The target, an OmpH family outer membrane protein from Cytophagia (possibly one domain of it): MKRKFLVMVALVLMTTAVKAQGTKIGYTFLEYIVFNMPEMESINSDLETYYGQLQAQIQAKQKDLETKYQQLQQMAQQPNANQVVLQEKENEFLTLQDQLQKFSAQAEQAYGVKQAEKINPIYNKVQDAIEAVRKENGYAMIINSKAGASAGIVLASDESLNITELVFKKLGVPMPEQAPEESAAPTTGNGNN

The starting design, a 63-residue minibinder: KKIIKRLAKNLLQNAAQELKTALRFAKRVKKYNGGSGSKVVKKVKKNFKEVTKRIAKIAKELA

Predicted starting complex, target first:
Amino acid sequence: MKRKFLVMVALVLMTTAVKAQGTKIGYTFLEYIVFNMPEMESINSDLETYYGQLQAQIQAKQKDLETKYQQLQQMAQQPNANQVVLQEKENEFLTLQDQLQKFSAQAEQAYGVKQAEKINPIYNKVQDAIEAVRKENGYAMIINSKAGASAGIVLASDESLNITELVFKKLGVPMPEQAPEESAAPTTGNGNN
Amino acid sequence: KKIIKRLAKNLLQNAAQELKTALRFAKRVKKYNGGSGSKVVKKVKKNFKEVTKRIAKIAKELA
Repeated sequence: MKRKFLVMVALVLMTTAVKAQGTKIGYTFLEYIVFNMPEMESINSDLETYYGQLQAQIQAKQKDLETKYQQLQQMAQQPNANQVVLQEKENEFLTLQDQLQKFSAQAEQAYGVKQAEKINPIYNKVQDAIEAVRKENGYAMIINSKAGASAGIVLASDESLNITELVFKKLGVPMPEQAPEESAAPTTGNGNN
Repeated sequence: KKIIKRLAKNLLQNAAQELKTALRFAKRVKKYNGGSGSKVVKKVKKNFKEVTKRIAKIAKELA
């Protein structure tokens, strides 16, 4: 009984000691990495074409509505305008307006679906690279923070825990130079070199 | 009449909805494309400008 307890305690201590050696937490910027993947250039081009196709259809329907309004305005200004005909033309206009509103909503949803279909594989590829870097370097967890956002989760950390460069290296993608735009903190360069 | 004023109001409401949709597209594009330089962002801004011009014209005709 006492020897079995000592063996069990030793096994628990061995497992906890191994676990404690591997306890470190890294961080990175998942969306920043994804949006700098080389595939994004082709994806953005495809999405631009798709957006253009949807917008051309919306704009054609909007111009048709404007034409219908002008036709009805001219008919209503005539001295003996037929009220039954005007009512029929109003109903036609309202039907086209409803069709345009429905098409615009469907187009927005379709764009979102297309965008997700194009980008989700890139997210998965970057996520897999983050997991590989986590395992290879002994991190217990990787926290995602938002690049260039005032709402970043990681407010302060040792820069050595930032695995972003390792993730770009794992992906075989050159790490981009810091953009001077929204992702750059406005006043951090003073006192450092 | 009444019909012309009602339809002009509906046309203005449709144009306002168009602007809201263009703004949502611009926000979605900006979120996923990392900023202002994308061809998609430029097209959304151009569409927003065109819609704004139509709204101003329609509002002037109602006055």

The site is a long, mostly helical surface. The binder's first helix runs from the target's Y69, L72, E90 and F93, past a polar stretch around Q62 and Q97, to the target's Y51, E108, Y111 and I119. A loop then leads into the binder's second helix. All structures and outcomes here are model predictions, and experiments might show different effects on binding.

Each trial edits the parent, meaning the best design so far. Edits always name binder residues.

Q: What does G34A do in the binder's loop?

A: The variant scores level with the parent, and the edit is not kept. Neither glycine nor alanine makes steady contact with the target, so the added methyl group seems to have little to gain or disturb.

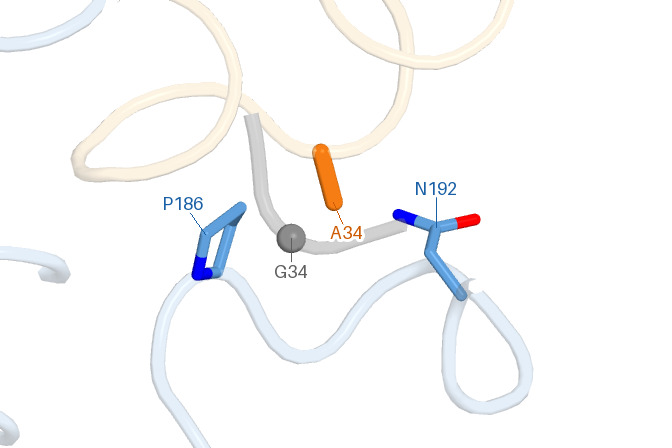
G34A near target P186 and N192, with the old binder overlaid on the new pose; in close-ups the old side chain is gray, the new one orange and target residues blue. These views use one predicted model apiece and draw its polar contacts as dashes; some don't hold up in repeat predictions, and the text doesn't count them.

Q: How does E18V fare, midway along the first helix?

A: It is predicted to impair binding, so E18 stays. The glutamate lies against the target's Q62 and hydrogen-bonds to it. With valine, the model cannot place the binder reliably. Valine is shorter and its side chain cannot hydrogen-bond, which probably makes it a poor partner for this polar spot.

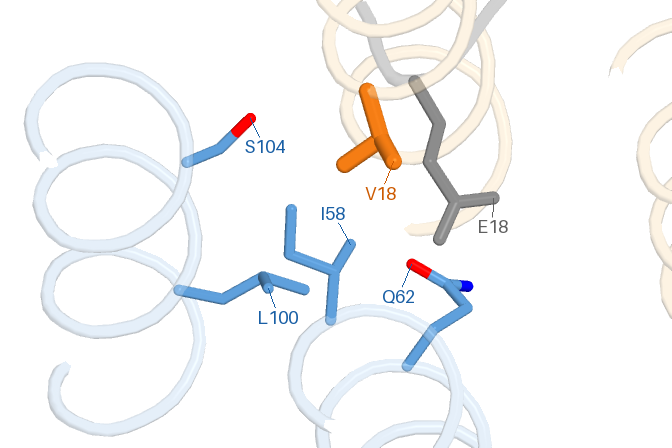
E18V with target I58, Q62, L100 and S104.

Q: What follows from R28D, late in the first helix?

A: The variant is a much poorer predicted binder and is dropped. R28 rests against the ring of the target's Y111, while the aspartate variant has no dependable binding arrangement. Aspartate lacks arginine's reach, and its negative charge may be unwelcome near the target's E108.

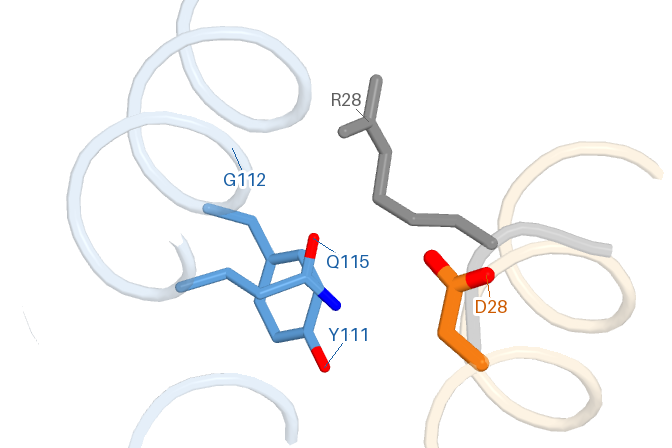
R28D with target Y111, G112 and Q115.

Q: What happens with Q17F, in the middle of the first helix?

A: It is expected to enhance affinity, and the variant becomes the parent. Q17 has no lasting contact, whereas F17 lies against the target's Q101. A broad ring can cover the methylene groups of a glutamine, which may explain the gain. Elsewhere, binder R28 gains a hydrogen bond to the backbone of target E108, and binder I3 loses contact with target E90.

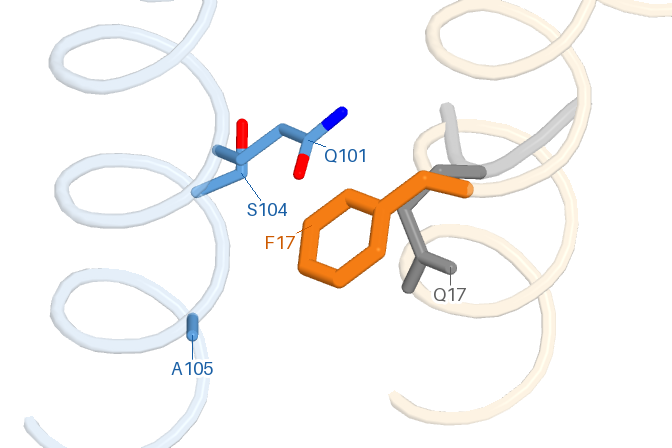
Q17F with target Q101, S104 and A105.

Q: How does R28G, which removes that side chain, compare?

A: It scores below the parent, and R28 is retained. The arginine now lies along the target's E108, Y111 and G112, forms a salt bridge with E108 and hydrogen-bonds to its backbone. Glycine only grazes target Q115. Both replacements tried here give up a long, positive side chain, which is the likely common cost. Glycine also tends to loosen a helix.

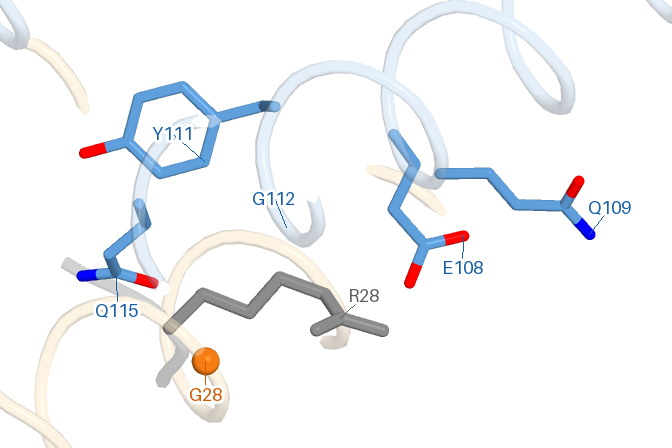
R28G with target E108, Q109, Y111, G112 and Q115.

Q: What is the effect of L7Q, early in the first helix?

A: It is predicted to impair binding severely, so L7 stays. The leucine nestles among the target's Y69, L72, E90 and F93, a largely hydrophobic patch. The glutamine variant cannot be positioned with confidence. Burying a polar amide among these rings and aliphatic groups probably costs hydrogen bonds to water that the patch cannot replace.

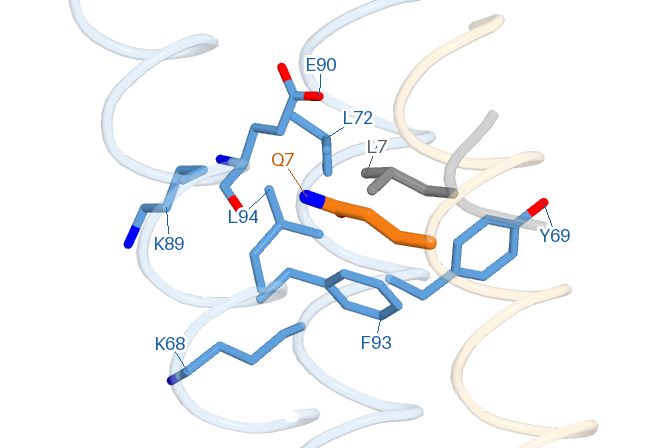
L7Q, laid onto the parent's pose, with target K68, Y69, L72, K89, E90, F93 and L94.

Q: What comes of combining K1Y/N10Y/F25R/G34I?

A: The combination scores far below the parent and is discarded. In the parent, binder K1 has no steady contact, and binder G34 just brushes target F35. Binder N10 has a backbone hydrogen bond with target Q97, and binder F25 sits among the target's Y51, A107, E108 and Y111. The variant has no reliable placement. Swapping a well-surrounded ring for a charge makes F25R a plausible cause, but no edit here is tested alone.

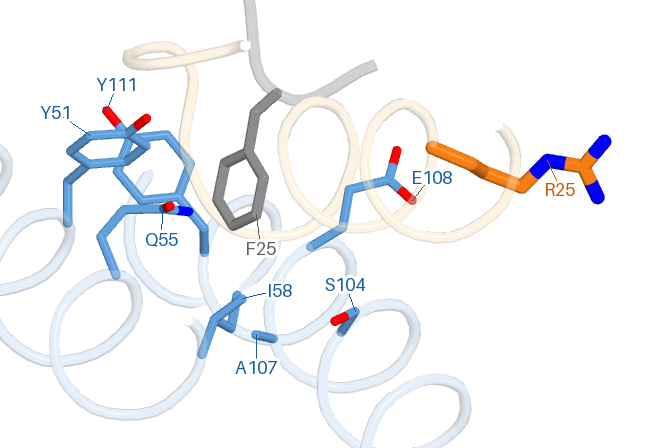
F25R, with the variant laid onto the parent's pose, beside target Y51, Q55, I58, S104, A107, E108 and Y111.

Q: What does R54H do in the second helix?

A: Predicted binding is about unchanged, and the parent stands. R54 hydrogen-bonds to the target's Q62 and forms a salt bridge with its E66. Histidine lies against E66 and hydrogen-bonds to it instead. The salt bridge appears dispensable, at least when another polar contact replaces it.

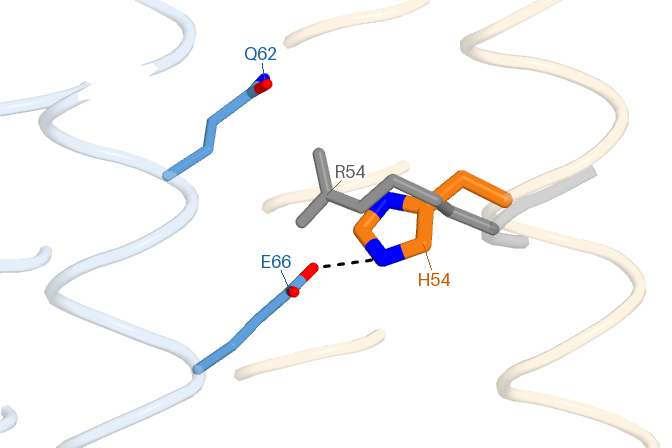
R54H with target Q62 and E66.

Q: And R54K at the same position?

A: This variant scores about the same as the parent, so R54 remains. Lysine keeps the salt bridge with target E66 but lacks the hydrogen bond to target Q62. All three residues can offer a polar group to E66, and the choice among them seems to matter little.

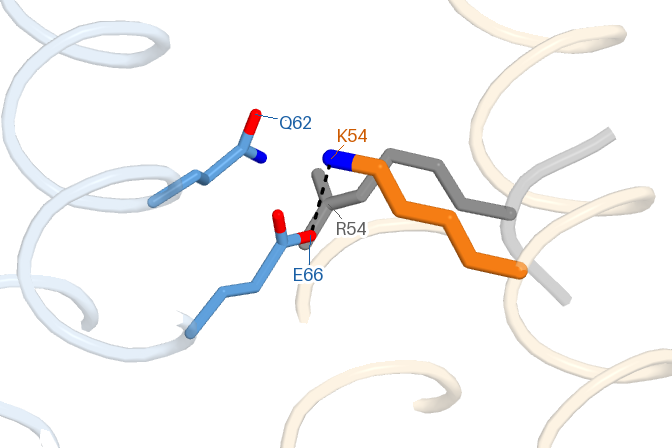
R54K with target Q62 and E66.

Q: How does T21V fare in the first helix?

A: The variant is a better predicted binder and takes over as the parent. Both residues lie against the target's S104. Valine has nearly threonine's shape, with a methyl replacing the hydroxyl, so it may be easier to bury there.

Other contacts change too. Binder Y32 reaches target M40 and N44, while the second helix loses contacts with target E48 and Y51. The local swap may therefore be only part of the explanation.

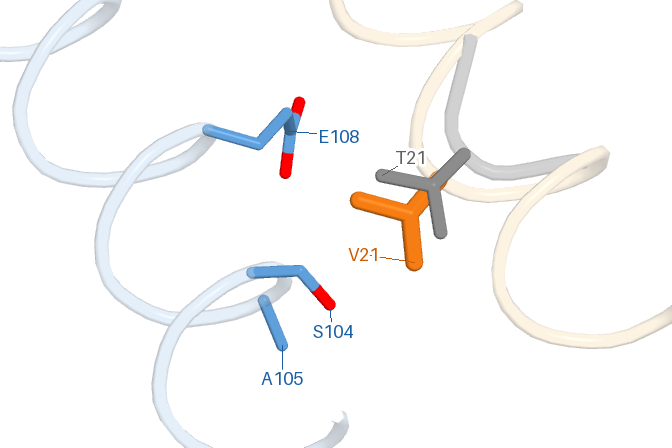
T21V with target S104, A105 and E108.

Q: What happens when the loop takes S36R?

A: It is expected to reduce affinity and is not kept. S36 hydrogen-bonds to the target's E48. Arginine finds no steady partner, despite having the opposite charge to E48, and binder N33 also loses its hydrogen bond to that residue. In this parent, the small serine probably helps hold the loop against the target.

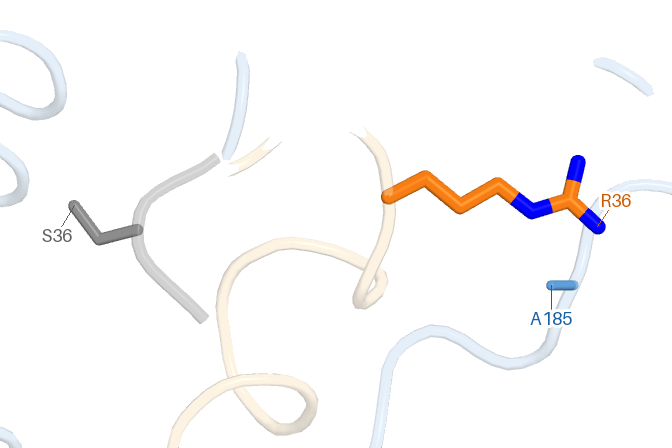
S36R near target A185, with the old binder overlaid on the new pose.

Q: What does I3G do near the binder's N-terminus?

A: The variant is a far poorer predicted binder, so I3 stays. Isoleucine makes only slight contact with the target's L72 and E90, and glycine makes no steady contact. The binder shifts, and binder N14, E18 and V29 lose contacts with target Q101, L100 and Y51, respectively. I3's light contacts do not explain so large an effect. Glycine may destabilize the start of the helix.

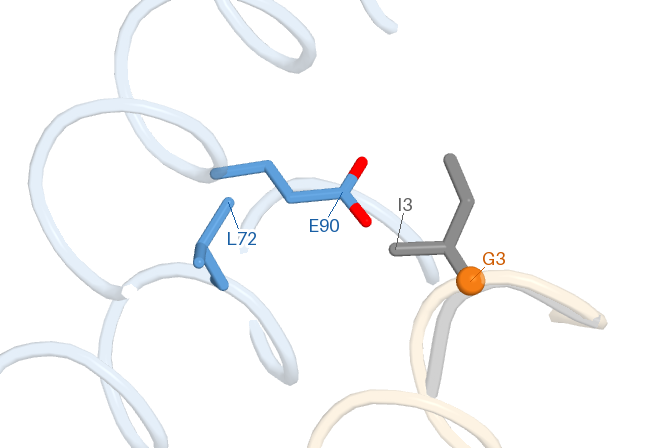
I3G with target L72 and E90.

Q: What is the result of N14V/R24K/A26L/N33F?

A: Together these edits are predicted to improve binding, and all four pass into the new parent. Binder V14 gives up asparagine's hydrogen bond to target Q101, stays against target Q97 and reaches target L65. Binder K24 still touches target E108, though without arginine's salt bridge. Position 26 has no steady target contact before or after.

Binder N33 touches target N44 and hydrogen-bonds to target E48, whereas F33 settles among the target's M40, N44, L47 and I119. The binder also shifts, bringing its I3 against target L86. Added hydrophobic burial plausibly outweighs the lost polar bonds, but the gain cannot be assigned to any single edit.

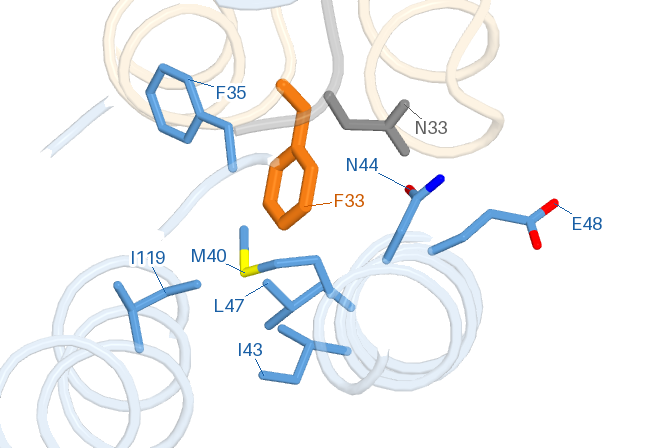
N33F with target F35, M40, I43, N44, L47, E48 and I119.

Q: How does V40Q compare, near the start of the second helix?

A: It scores below the parent, and V40 is retained. Valine lies against the target's L47 and E48 and has a backbone hydrogen bond with target N44. Glutamine keeps the E48 contact and hydrogen-bonds to target Y111, but loses L47 and N44. The new bond apparently does not make up for valine's compact, nonpolar fit.

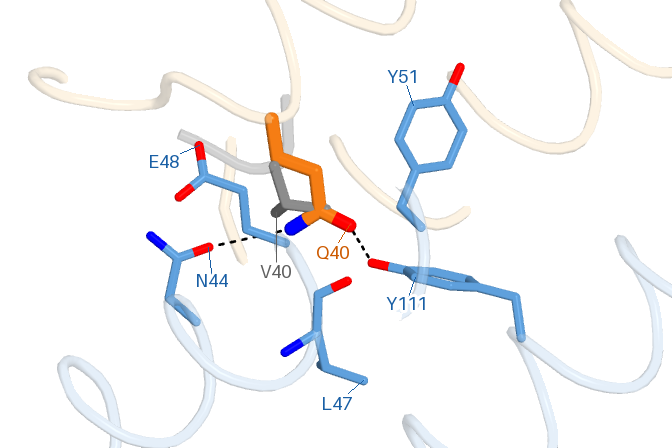
V40Q with target N44, L47, E48, Y51 and Y111.

Q: What does G35D do in the loop?

A: Expected affinity hardly moves, and the parent is unchanged. Glycine only skims the target's T188, and aspartate has no lasting contact. The added charge probably remains in water, where it has little effect.

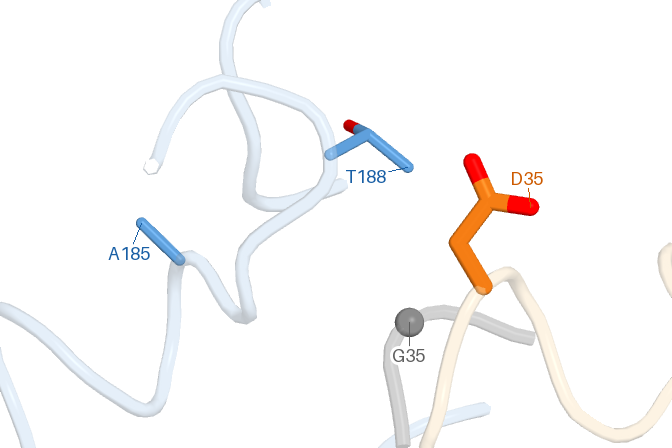
G35D with target A185 and T188.

Q: What follows from L7Q/K31Q/F33L/K39R?

A: This set is expected to reduce affinity sharply and is discarded. In the parent, binder L7 and F33 occupy their hydrophobic patches, binder K31 brushes target F35 and N190, and binder K39 lies against target E48. The model finds no convincing placement for the variant. L7Q alone had a similarly large effect in an earlier parent and could account for this one, so little can be concluded about the other edits.

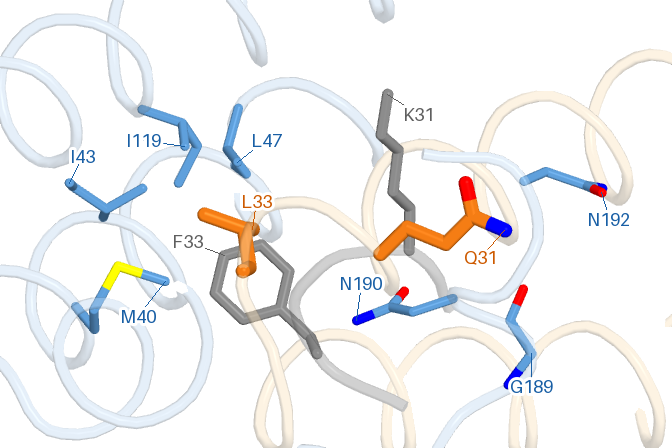
F33L and K31Q, with the variant laid onto the parent's pose, beside target M40, I43, L47, I119, G189, N190 and N192.

Q: How does S36R fare in the current parent?

A: It scores about even with the parent and is not adopted. S36 now has no steady target contact, while arginine lies against the target's F35 and hydrogen-bonds to its backbone. The earlier cost probably came from disrupting the loop's bonds to target E48, which this parent already lacks. An edit's effect can depend on the design around it.

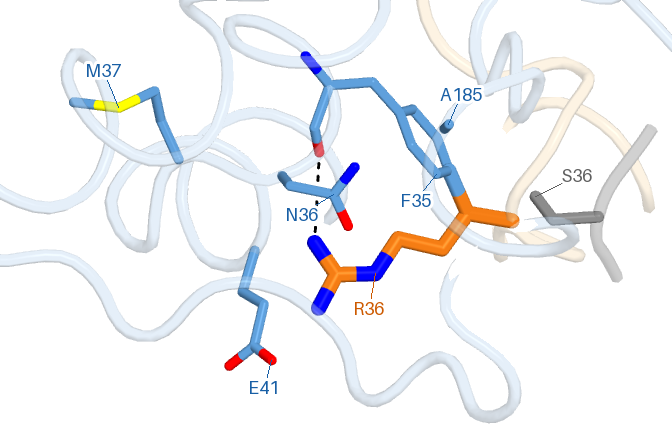
S36R with target F35, N36, M37, E41 and A185.

The best design overall carries N14V/Q17F/T21V/R24K/A26L/N33F. It is a far better predicted binder than the start, and its interface is modelled with confidence.

Its sequence: KKIIKRLAKNLLQVAAFELKVALKFLKRVKKYFGGSGSKVVKKVKKNFKEVTKRIAKIAKELA

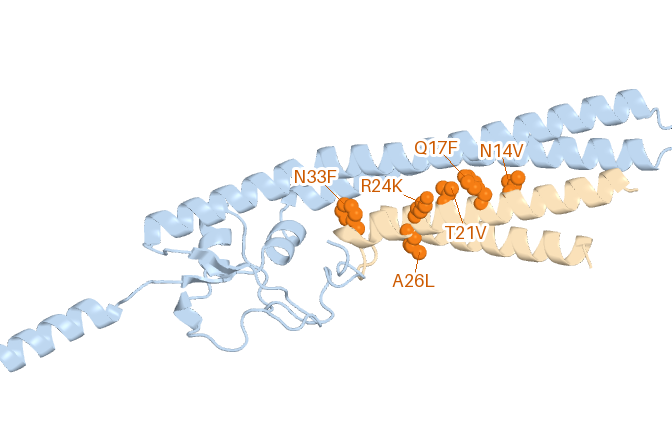
The final complex, with the target pale blue, the binder pale orange and side chains that differ from the start as orange spheres.

The predictions favor a long helix with nonpolar anchors toward both ends. At one end, binder L7 fills the patch formed by target Y69, L72 and F93, supported by binder I3, I4 and L11. At the other, binder F25 meets target Y51 and Y111, binder Y32 and F33 gather around target I119, and a compact binder V40 covers target L47. Of these, only positions 3, 7 and 40 are tested individually.

In between, the predictions favor an aromatic ring at binder 17 against target Q101 and a small nonpolar residue at binder 21 against target S104. They also favor keeping glutamate at binder 18, which ends up hydrogen-bonded to target S104, and a long, positive arginine at binder 28 beside target E108 and Y111.

Binder positions 34, 35 and 54 tolerate the single edits tried, while position 36 depends on its surroundings. The changes to avoid, according to the predictions, are glutamine at binder 7 or 40, glycine at 3 or 28, valine at 18 and a negative charge at 28.